# A minibinder on the loop and helices of a DUF1871 protein

The binder covered a surface made of one long loop and parts of the neighbouring helices in its target, a DUF1871 family protein from Alphaproteobacteria. The loop offered nonpolar side chains and exposed backbone, then led into an acidic stretch. All structures and outcomes described here were computed predictions, and none was tested in an experiment.

Target sequence: MIRKLEELKRLLLNDWDPIGVAGMPEAVDEYDAYALHLHGRLVAGASVEAVAEYLNWVVTARMELSGDLAHDREIASRAVAIYGYAD

Starting binder, 90 residues: DEEEVELSEEEEAELASAGEMLARLMADPGSVSPDTIAEYFQLLFALARKGSFRARRYGWKLVRFLRARPELFRNFMAALARARAEEAAQ

Computed backbone of the complex, before any changes:
């Protein structure tokens, strides 16, 4: 459980990273709240689509960026794979 | 979303100064030194970690602006490395 959350945090920071803060220690925890929210959803078996919608909402509504649903869907697929039930 | 945390008067003044710096930088990138940018970057993310969503939004705008400008970003990252080295020496 805690190992999966840490893997999810790394995925969001290093691969999703819509702001571009990867490599900046001052911002290493920037996406932790989103990871924590998704962790609960993923433990409960959230679909790739549900995870992608959440990621896209964060980018477009909270961060006010244009968004990239295809990228968010790719990241969502990798997040579900961490939790092992979409194989 | 999280409740906005209450900042001290001093922190509010610092946040206002960061917003002014960001406006100057976006209007004229050469008007703000990389060392000044790095100082405000550290301030903004420190305030964001304390719960200031206003500081977090400014920090996001700053990073996106710098990332769009490779030469400015490189100079910023060098300044940030200098600031970290100074902190470690204290």
């Amino acid at each position: 459980m805690i190992r999966k959350l840490e893997e999810l945090k790394r995925l969001l920071l290093n691969d999703w990273d819509p702001i571009g803060v990867a490599g900046m220690p001052e911002a290493v925890d920037e996406y932790d709240a989103y990871a924590l929210h998704l962790h609960g959803r993923l433990v409960a078996g959230a679909s790739v689509e549900a995870v992608a919608e959440y990621l896209n909402w964060v980018v477009t509504a909270r961060m006010e960026l244009s968004g990239d649903l295809a990228h968010d869907r790719e990241i969502a697929s990798r997040a579900v794979a961490i939790y092992g039930y979409a194989d | 979303d999280e409740e906005e945390v209450e900042l001290s008067e001093e922190e509010e003044a610092e946040l206002a100064s960061a917003g002014e710096m960001l406006a100057r930088l976006m209007a004229d990138p050469g008007s703000v030194s990389p060392d000044t940018i790095a100082e405000y970057f550290q301030l903004l993310f420190a305030l964001a970690r304390k719960g200031s969503f206003r500081a977090r939004r400014y920090g996001w705008k700053l990073v996106r602006f710098l990332r769009a400008r490779p030469e400015l970003f490189r100079n910023f990252m060098a300044a940030l490395a200098r600031a970290r080295a100074e902190e470690a020496a204290q």

Binder helix 2 faced target V21, M24, E26, A27 and D29. Helix 3 ran from target R62 and E30 to the loop at P18 to A22, and helix 4 lay against target M24 to E26. Each variant was made from the parent, meaning the best design at that point, and compared with it. All mutations were in the binder.

## The flanks at target E26 and R62

The first variant, E2Y/F45I, was level with the parent by the score. Binder E2 had no stable partner, whereas Y2 rested against target R62. Binder F45 had covered target V21 and A27, but the smaller I45 only grazed E26 and A27. Binder F41 also lost target M24, and binder Q42 lost target E26. The changes may have offset each other, and neither was kept.

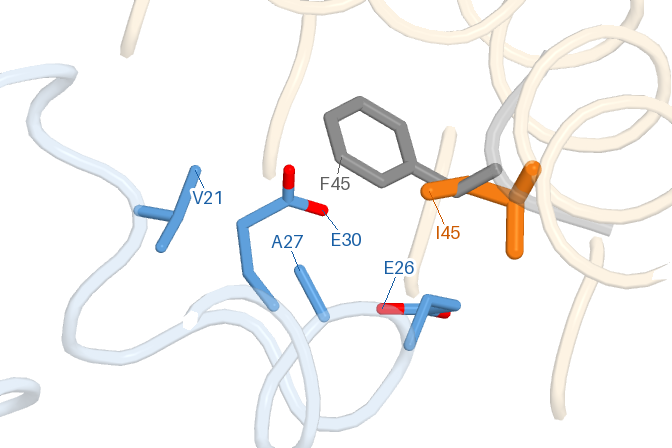
F45I near target V21, E26, A27 and E30, with the old side chain in gray, the new one in orange and target residues in blue. Here and below, any dashes link polar atoms that lie close in one sampled model; some don't hold up in repeat predictions, and the text doesn't count them.

R84E gave a predicted loss. On helix 4, binder R84 had lain against target P25 and E26 and formed a salt bridge with E26. The glutamate put a negative charge beside that same carboxylate, so attraction had probably turned into repulsion. Binder Q42 also let go of target E26, and binder R56 no longer packed against target E30.

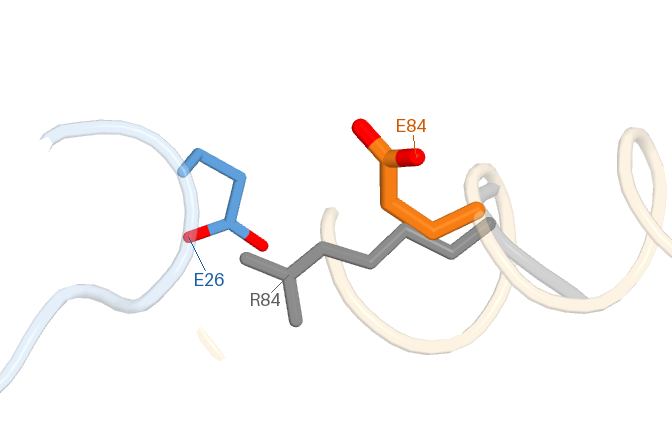
R84E beside target E26, with the old binder laid onto the new pose.

F53W was superior to the parent by the score. Both the old and the new ring on helix 3 leaned on target R62, and binder E2 gained a salt bridge to that arginine. An indole offers an arginine a broader, more electron-rich face than a phenyl ring does, which may explain the gain. F53W was carried forward as the new parent.

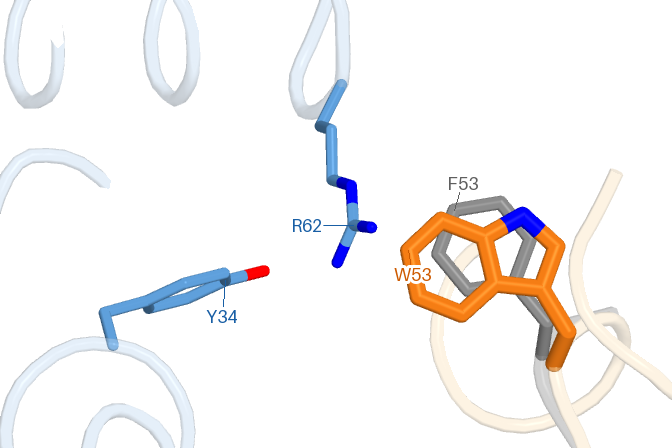
F53W with target Y34 and R62.

## Helix 3 and the target's exposed backbone

R49K/R67I was far less likely to bind, by the model. Binder R49 had hydrogen-bonded to the backbone of target E26 and touched D29, while binder R67 had bonded to the backbone of target G20 and A22. The variant could not be placed reliably on the target, so its contacts were unknown. Lysine is shorter than arginine, and an isoleucine side chain cannot donate hydrogen bonds, so either change could have contributed.

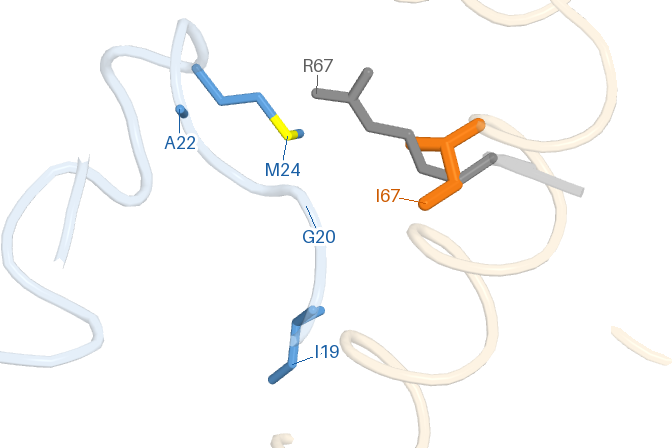
R67I with target I19, G20, A22 and M24.

R57M/W60Y was inferior by the score. In the parent, binder R57 made a hydrogen bond to the backbone of target R62 and a salt bridge with target E64, whereas M57 merely rested on E64. Binder Y60 retained the tryptophan's hydrogen bond to target E30 and its contacts with I19 and M63, but no longer reached R62. The smaller ring, the missing polar contacts or both may have been responsible.

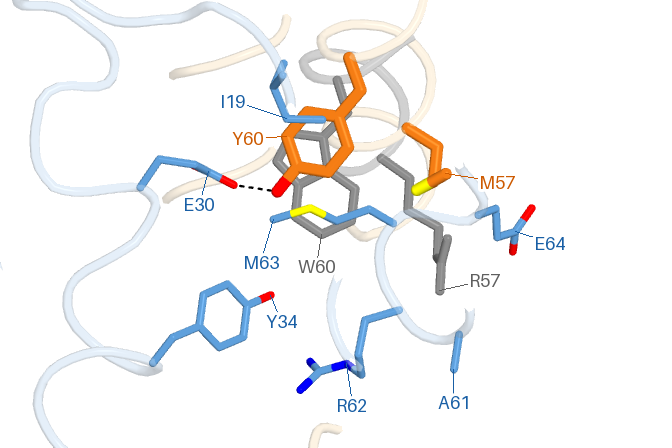
W60Y and R57M among target I19, E30, Y34, R62, M63 and E64.

R67H produced a large predicted loss. The histidine still touched target G20, but the arginine's hydrogen bonds to the backbone of G20 and A22 were gone. Binder Q42 lost target E26, binder F45 shifted from target V21 to E26, and binder R64 picked up hydrogen bonds to target S66. This loop backbone seemed to need a long donor at position 67, a reading that also fitted the earlier variant containing isoleucine.

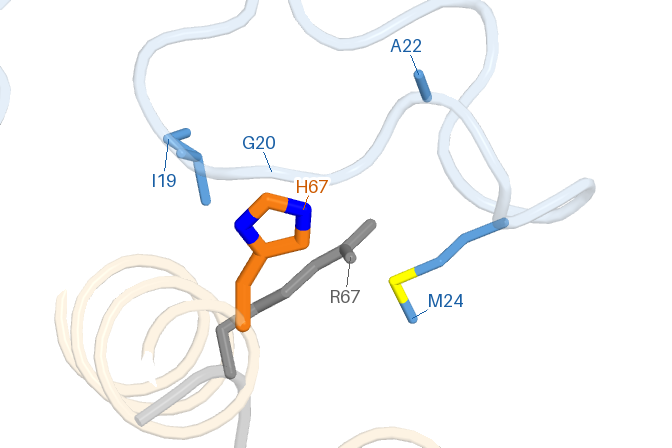
R67H beside target I19, G20, A22 and M24.

With R57N, the binder was less likely to bind, by the model. The short, neutral asparagine made no lasting contact, giving up both the bond to the target R62 backbone and the salt bridge with target E64. Since nothing else was mutated, the arginine's reach and charge were probably useful in this parent.

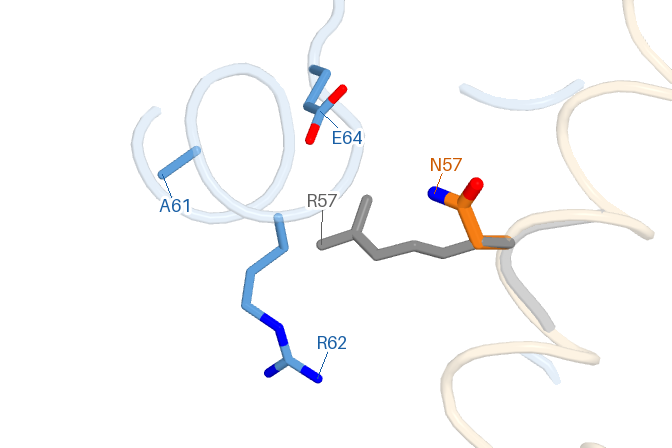
R57N with target A61, R62 and E64.

## Around target E26 and the binder's N-terminal loop

R49E/R84E was far inferior by the score. Binder E49 kept neither the arginine's bond to the target E26 backbone nor its contact with D29. Binder E84 touched target E26, but with a like charge where there had been a salt bridge. Binder Q42 and F45 also lost target E26 and V21, respectively. Charge reversal facing an acidic patch was the likely cause, although the share due to R49E was not isolated.

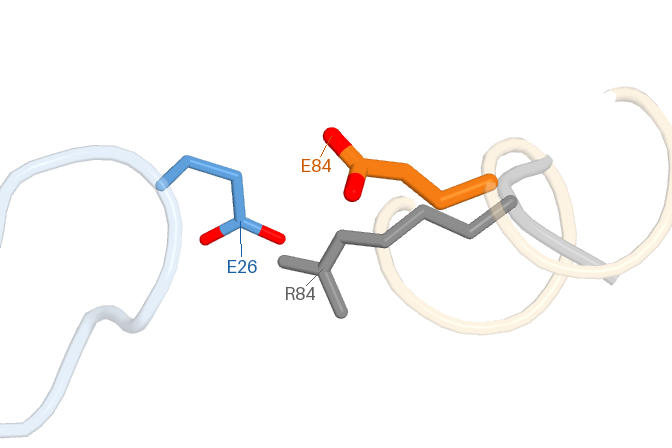
R84E next to target E26, with the old binder superimposed on the new pose.

F41Y made the binder much less likely to bind, by the model. Like the phenylalanine, Y41 sat against target M24 and E26, and it added a hydrogen bond to E26. Meanwhile binder Q42 lost its own bond and contact with that glutamate, and binder F45 came away from target V21. Making room for the hydroxyl may have disturbed a closely fitted site at a cost greater than the new bond could repay.

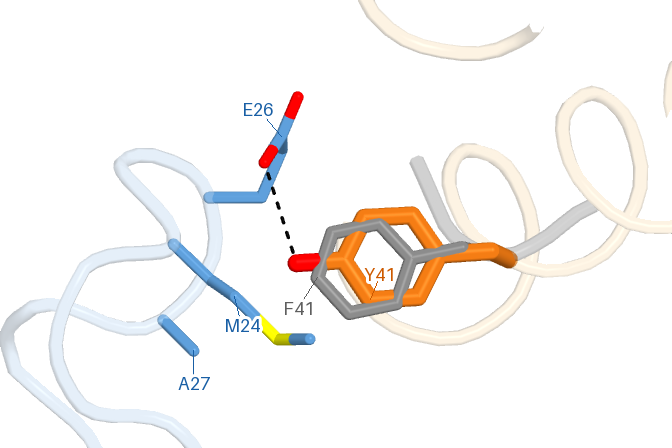
F41Y with target M24, E26 and A27.

E2D/Q42D brought a large predicted loss. Binder D2 preserved the salt bridge with target R62. Binder D42, however, had no steady partner, where the glutamine had hydrogen-bonded to target E26. Binder F45 lost target V21 and A27, and binder V63 lost target G20. A short acid near target E26 was a plausible cause, though the two mutations were not separated.

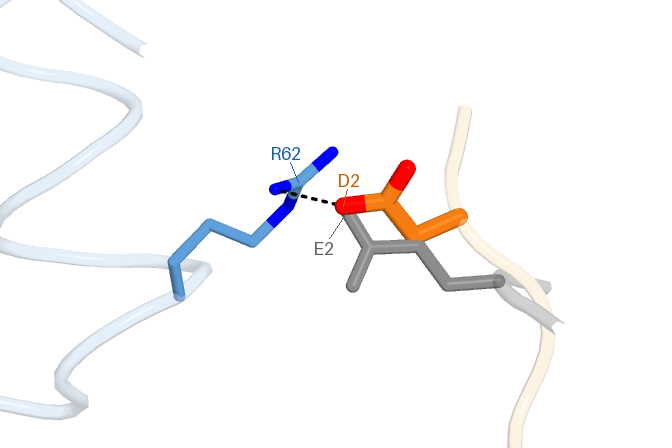
E2D beside target R62.

By the score, E2F/R64H was far inferior to the parent. Binder F2 only brushed target R62, in place of the salt bridge. Binder R64 had bonded to the backbone of target P18 and lain along I19 and L65, of which H64 kept only L65. Binder Q42 again lost target E26, and binder F45 moved from target V21 to E26. Each mutation removed a polar link, and either loss could have mattered.

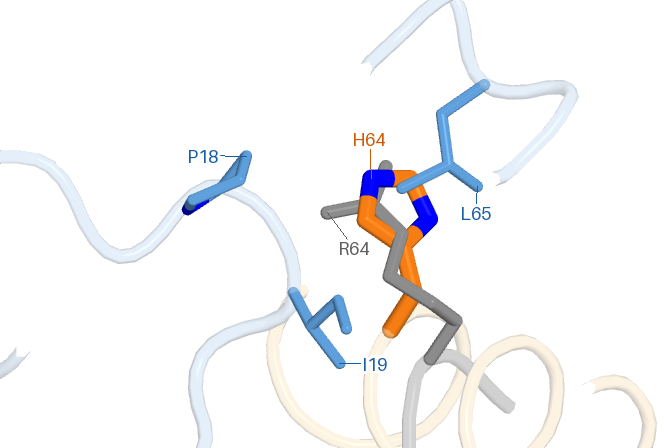
R64H with target P18, I19 and L65.

Q42R/R57Q yielded a predicted gain. Binder R42 stayed against target E26 and replaced the glutamine's hydrogen bond with a salt bridge. Binder Q57 gave up the arginine's links to target R62 and E64. Because losing those links had been unfavorable in R57N, better charge pairing at position 42 may have outweighed a cost at 57, but neither mutation was tried alone. Both joined F53W in the new parent.

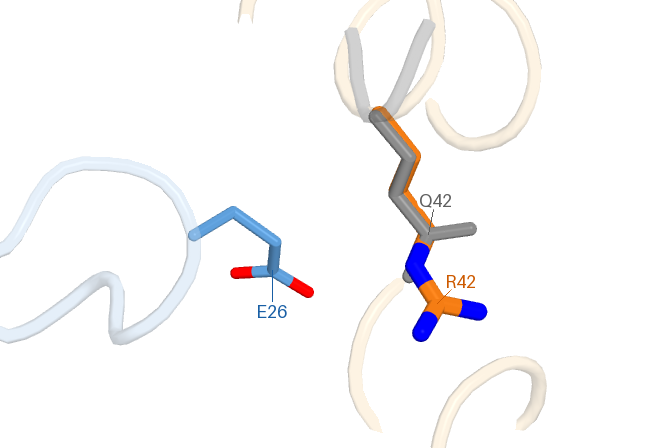
Q42R beside target E26.

## The aromatic side chains near target M24 and E30

F41Y, repeated on this parent, was far inferior by the score. The tyrosine again kept the ring's contacts with target M24 and E26 and added a hydrogen bond to E26. This time binder R42 and L80 lost their packing against target E26, and binder M77 lost target M24. In both backgrounds the added bond came with poorer contacts nearby, suggesting that the site had little room for a hydroxyl.

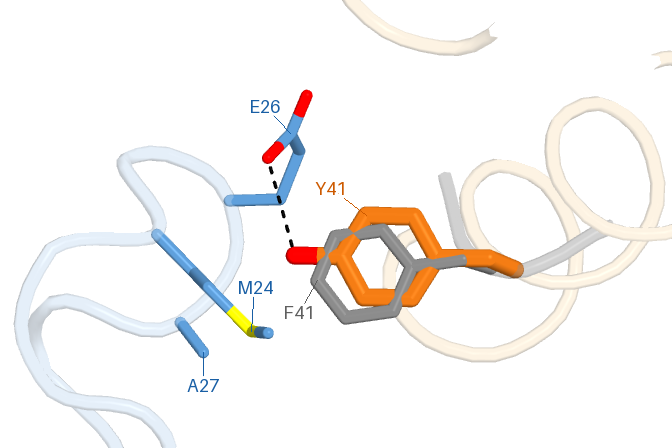
F41Y among target M24, E26 and A27.

For F41Y/R84Y, the result was a large predicted loss. Both tyrosines hydrogen-bonded to target E26 and retained the packing of the residues they replaced, but the salt bridge from binder R84 was gone. Binder M77 and L80 again lost target M24 and E26, respectively. F41Y had caused a large loss by itself, so this variant said little about R84Y except that it offered no rescue.

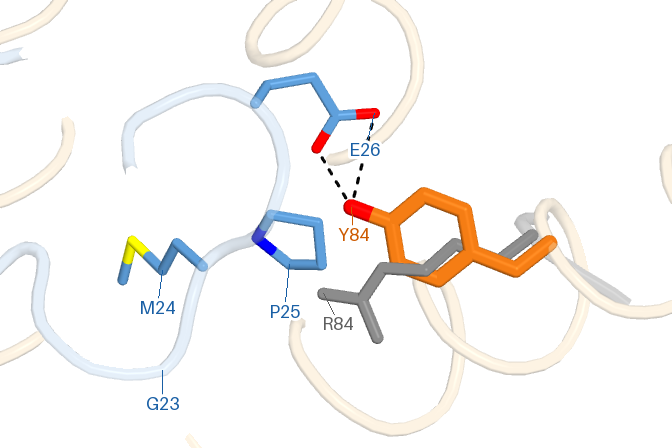
R84Y with target G23, M24, P25 and E26.

By the model, F41H/W60F was far less likely to bind. Binder F41 had covered target M24 and E26, and binder W60 had lain against target I19, E30 and M63 while bonding to E30. No dependable arrangement of the complex emerged, so new contacts could not be read. Histidine is more polar than phenylalanine, and phenylalanine lacks the indole NH, leaving both mutations as possible causes.

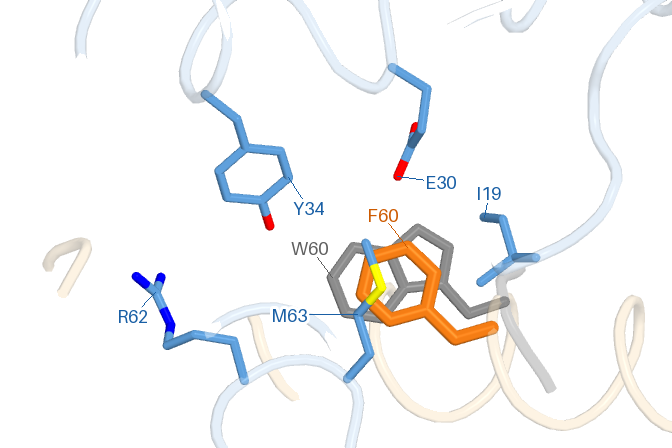
W60F with target I19, E30, Y34, R62 and M63.

## The binder's N-terminus and the packing along the target loop

V5A gave no appreciable predicted gain or loss. Neither valine nor alanine at this position in the binder's N-terminal loop held a contact with the target, which probably explained the indifference. The parent kept V5.

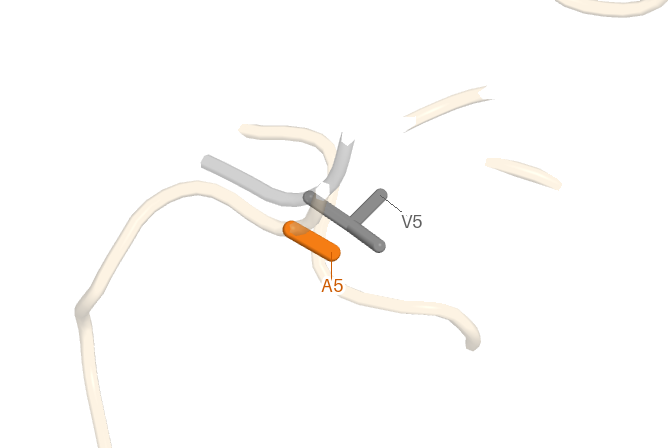
V5A, with no target residue close enough to be drawn.

R64L/R84F was far inferior by the score. Binder L64 still touched target I19 and L65 but could not bond to the P18 backbone. Binder F84 kept target P25 and lost E26, including the salt bridge. Binder R67 also lost its bond to target A22, while binder L80 gained contact with target M24. For the pair taken together, nonpolar contact appeared to be a poor substitute for the arginines' polar ends.

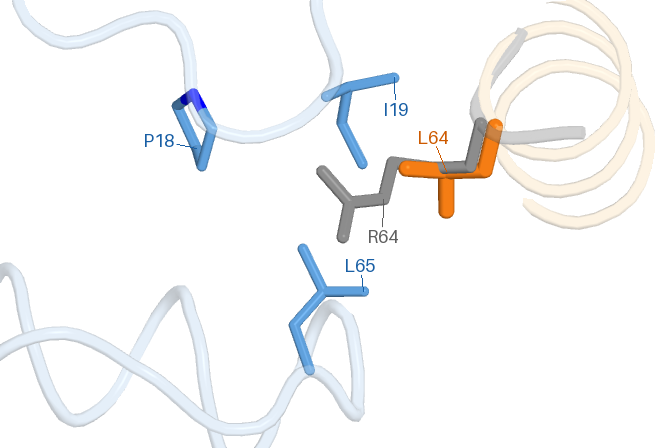
R64L beside target P18, I19 and L65.

F45Y left the binder less likely to bind, by the model. The phenylalanine on helix 2 had spanned target V21, A27 and E30. The tyrosine kept the last two and hydrogen-bonded to E30, but lost V21. Isoleucine had also lacked that contact in a variant that tied with its parent, so the cost may have lain more in accommodating the hydroxyl than in losing target V21.

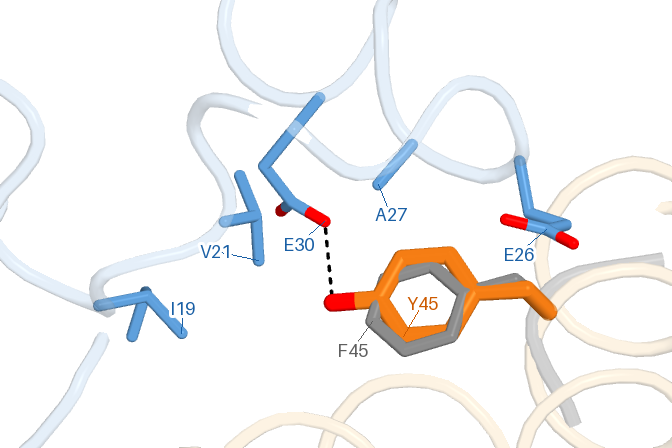
F45Y with target I19, V21, E26, A27 and E30.

M77F was about as likely to bind as the parent, by the model. On helix 4, the methionine had touched target M24, whereas the phenylalanine met target G23. Binder F76 came into contact with target M24 as binder V63 left it. The nonpolar packing seemed to have been redistributed without net benefit, and the mutation was not kept.

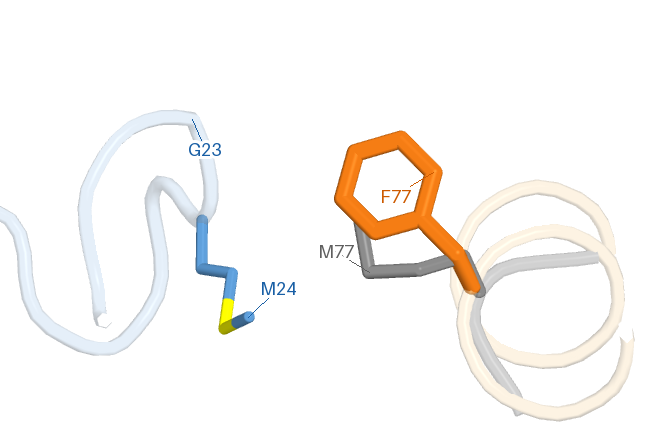
M77F beside target G23 and M24.

## The whole interface

The best design overall was Q42R/F53W/R57Q. It was superior to the starting binder by the score, and its interface was predicted with confidence.

Final binder: DEEEVELSEEEEAELASAGEMLARLMADPGSVSPDTIAEYFRLLFALARKGSWRARQYGWKLVRFLRARPELFRNFMAALARARAEEAAQ

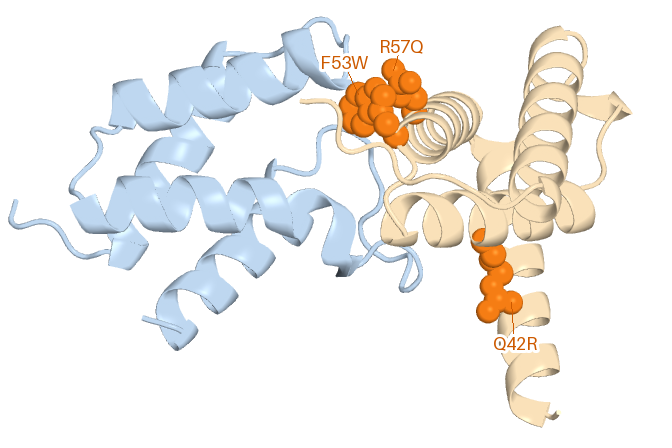
The final complex, with the target in pale blue, the binder in pale orange and the side chains changed by Q42R/F53W/R57Q as orange spheres.

The predictions favored positive charge opposite the target's acidic stretch. In the final design, binder R42 and R84 paired with target E26, binder R49 with target D29, and binder R56 with target E30. They also favored long hydrogen-bond donors along the loop backbone, with binder R67 reaching target G20 and A22 and binder R64 reaching target P18. Single mutations supported R67 and R84 directly, whereas R42, R49 and R64 were judged only in pairs and R56 was never varied.

Between these polar links, the predictions favored phenylalanine at binder positions 41 and 45 and tryptophan at 53, against target R62. Binder W60, which combined nonpolar packing with a bond to target E30, also appeared useful, though only from paired mutations. Nonpolar side chains at binder positions 63, 73 and 77 surrounded target M24, and position 77 tolerated phenylalanine.

The changes to avoid, according to the predictions, were acids facing target E26 and D29, shorter replacements for the arginines that reached the loop backbone, and hydroxyls on binder F41 or F45, even when they added a hydrogen bond.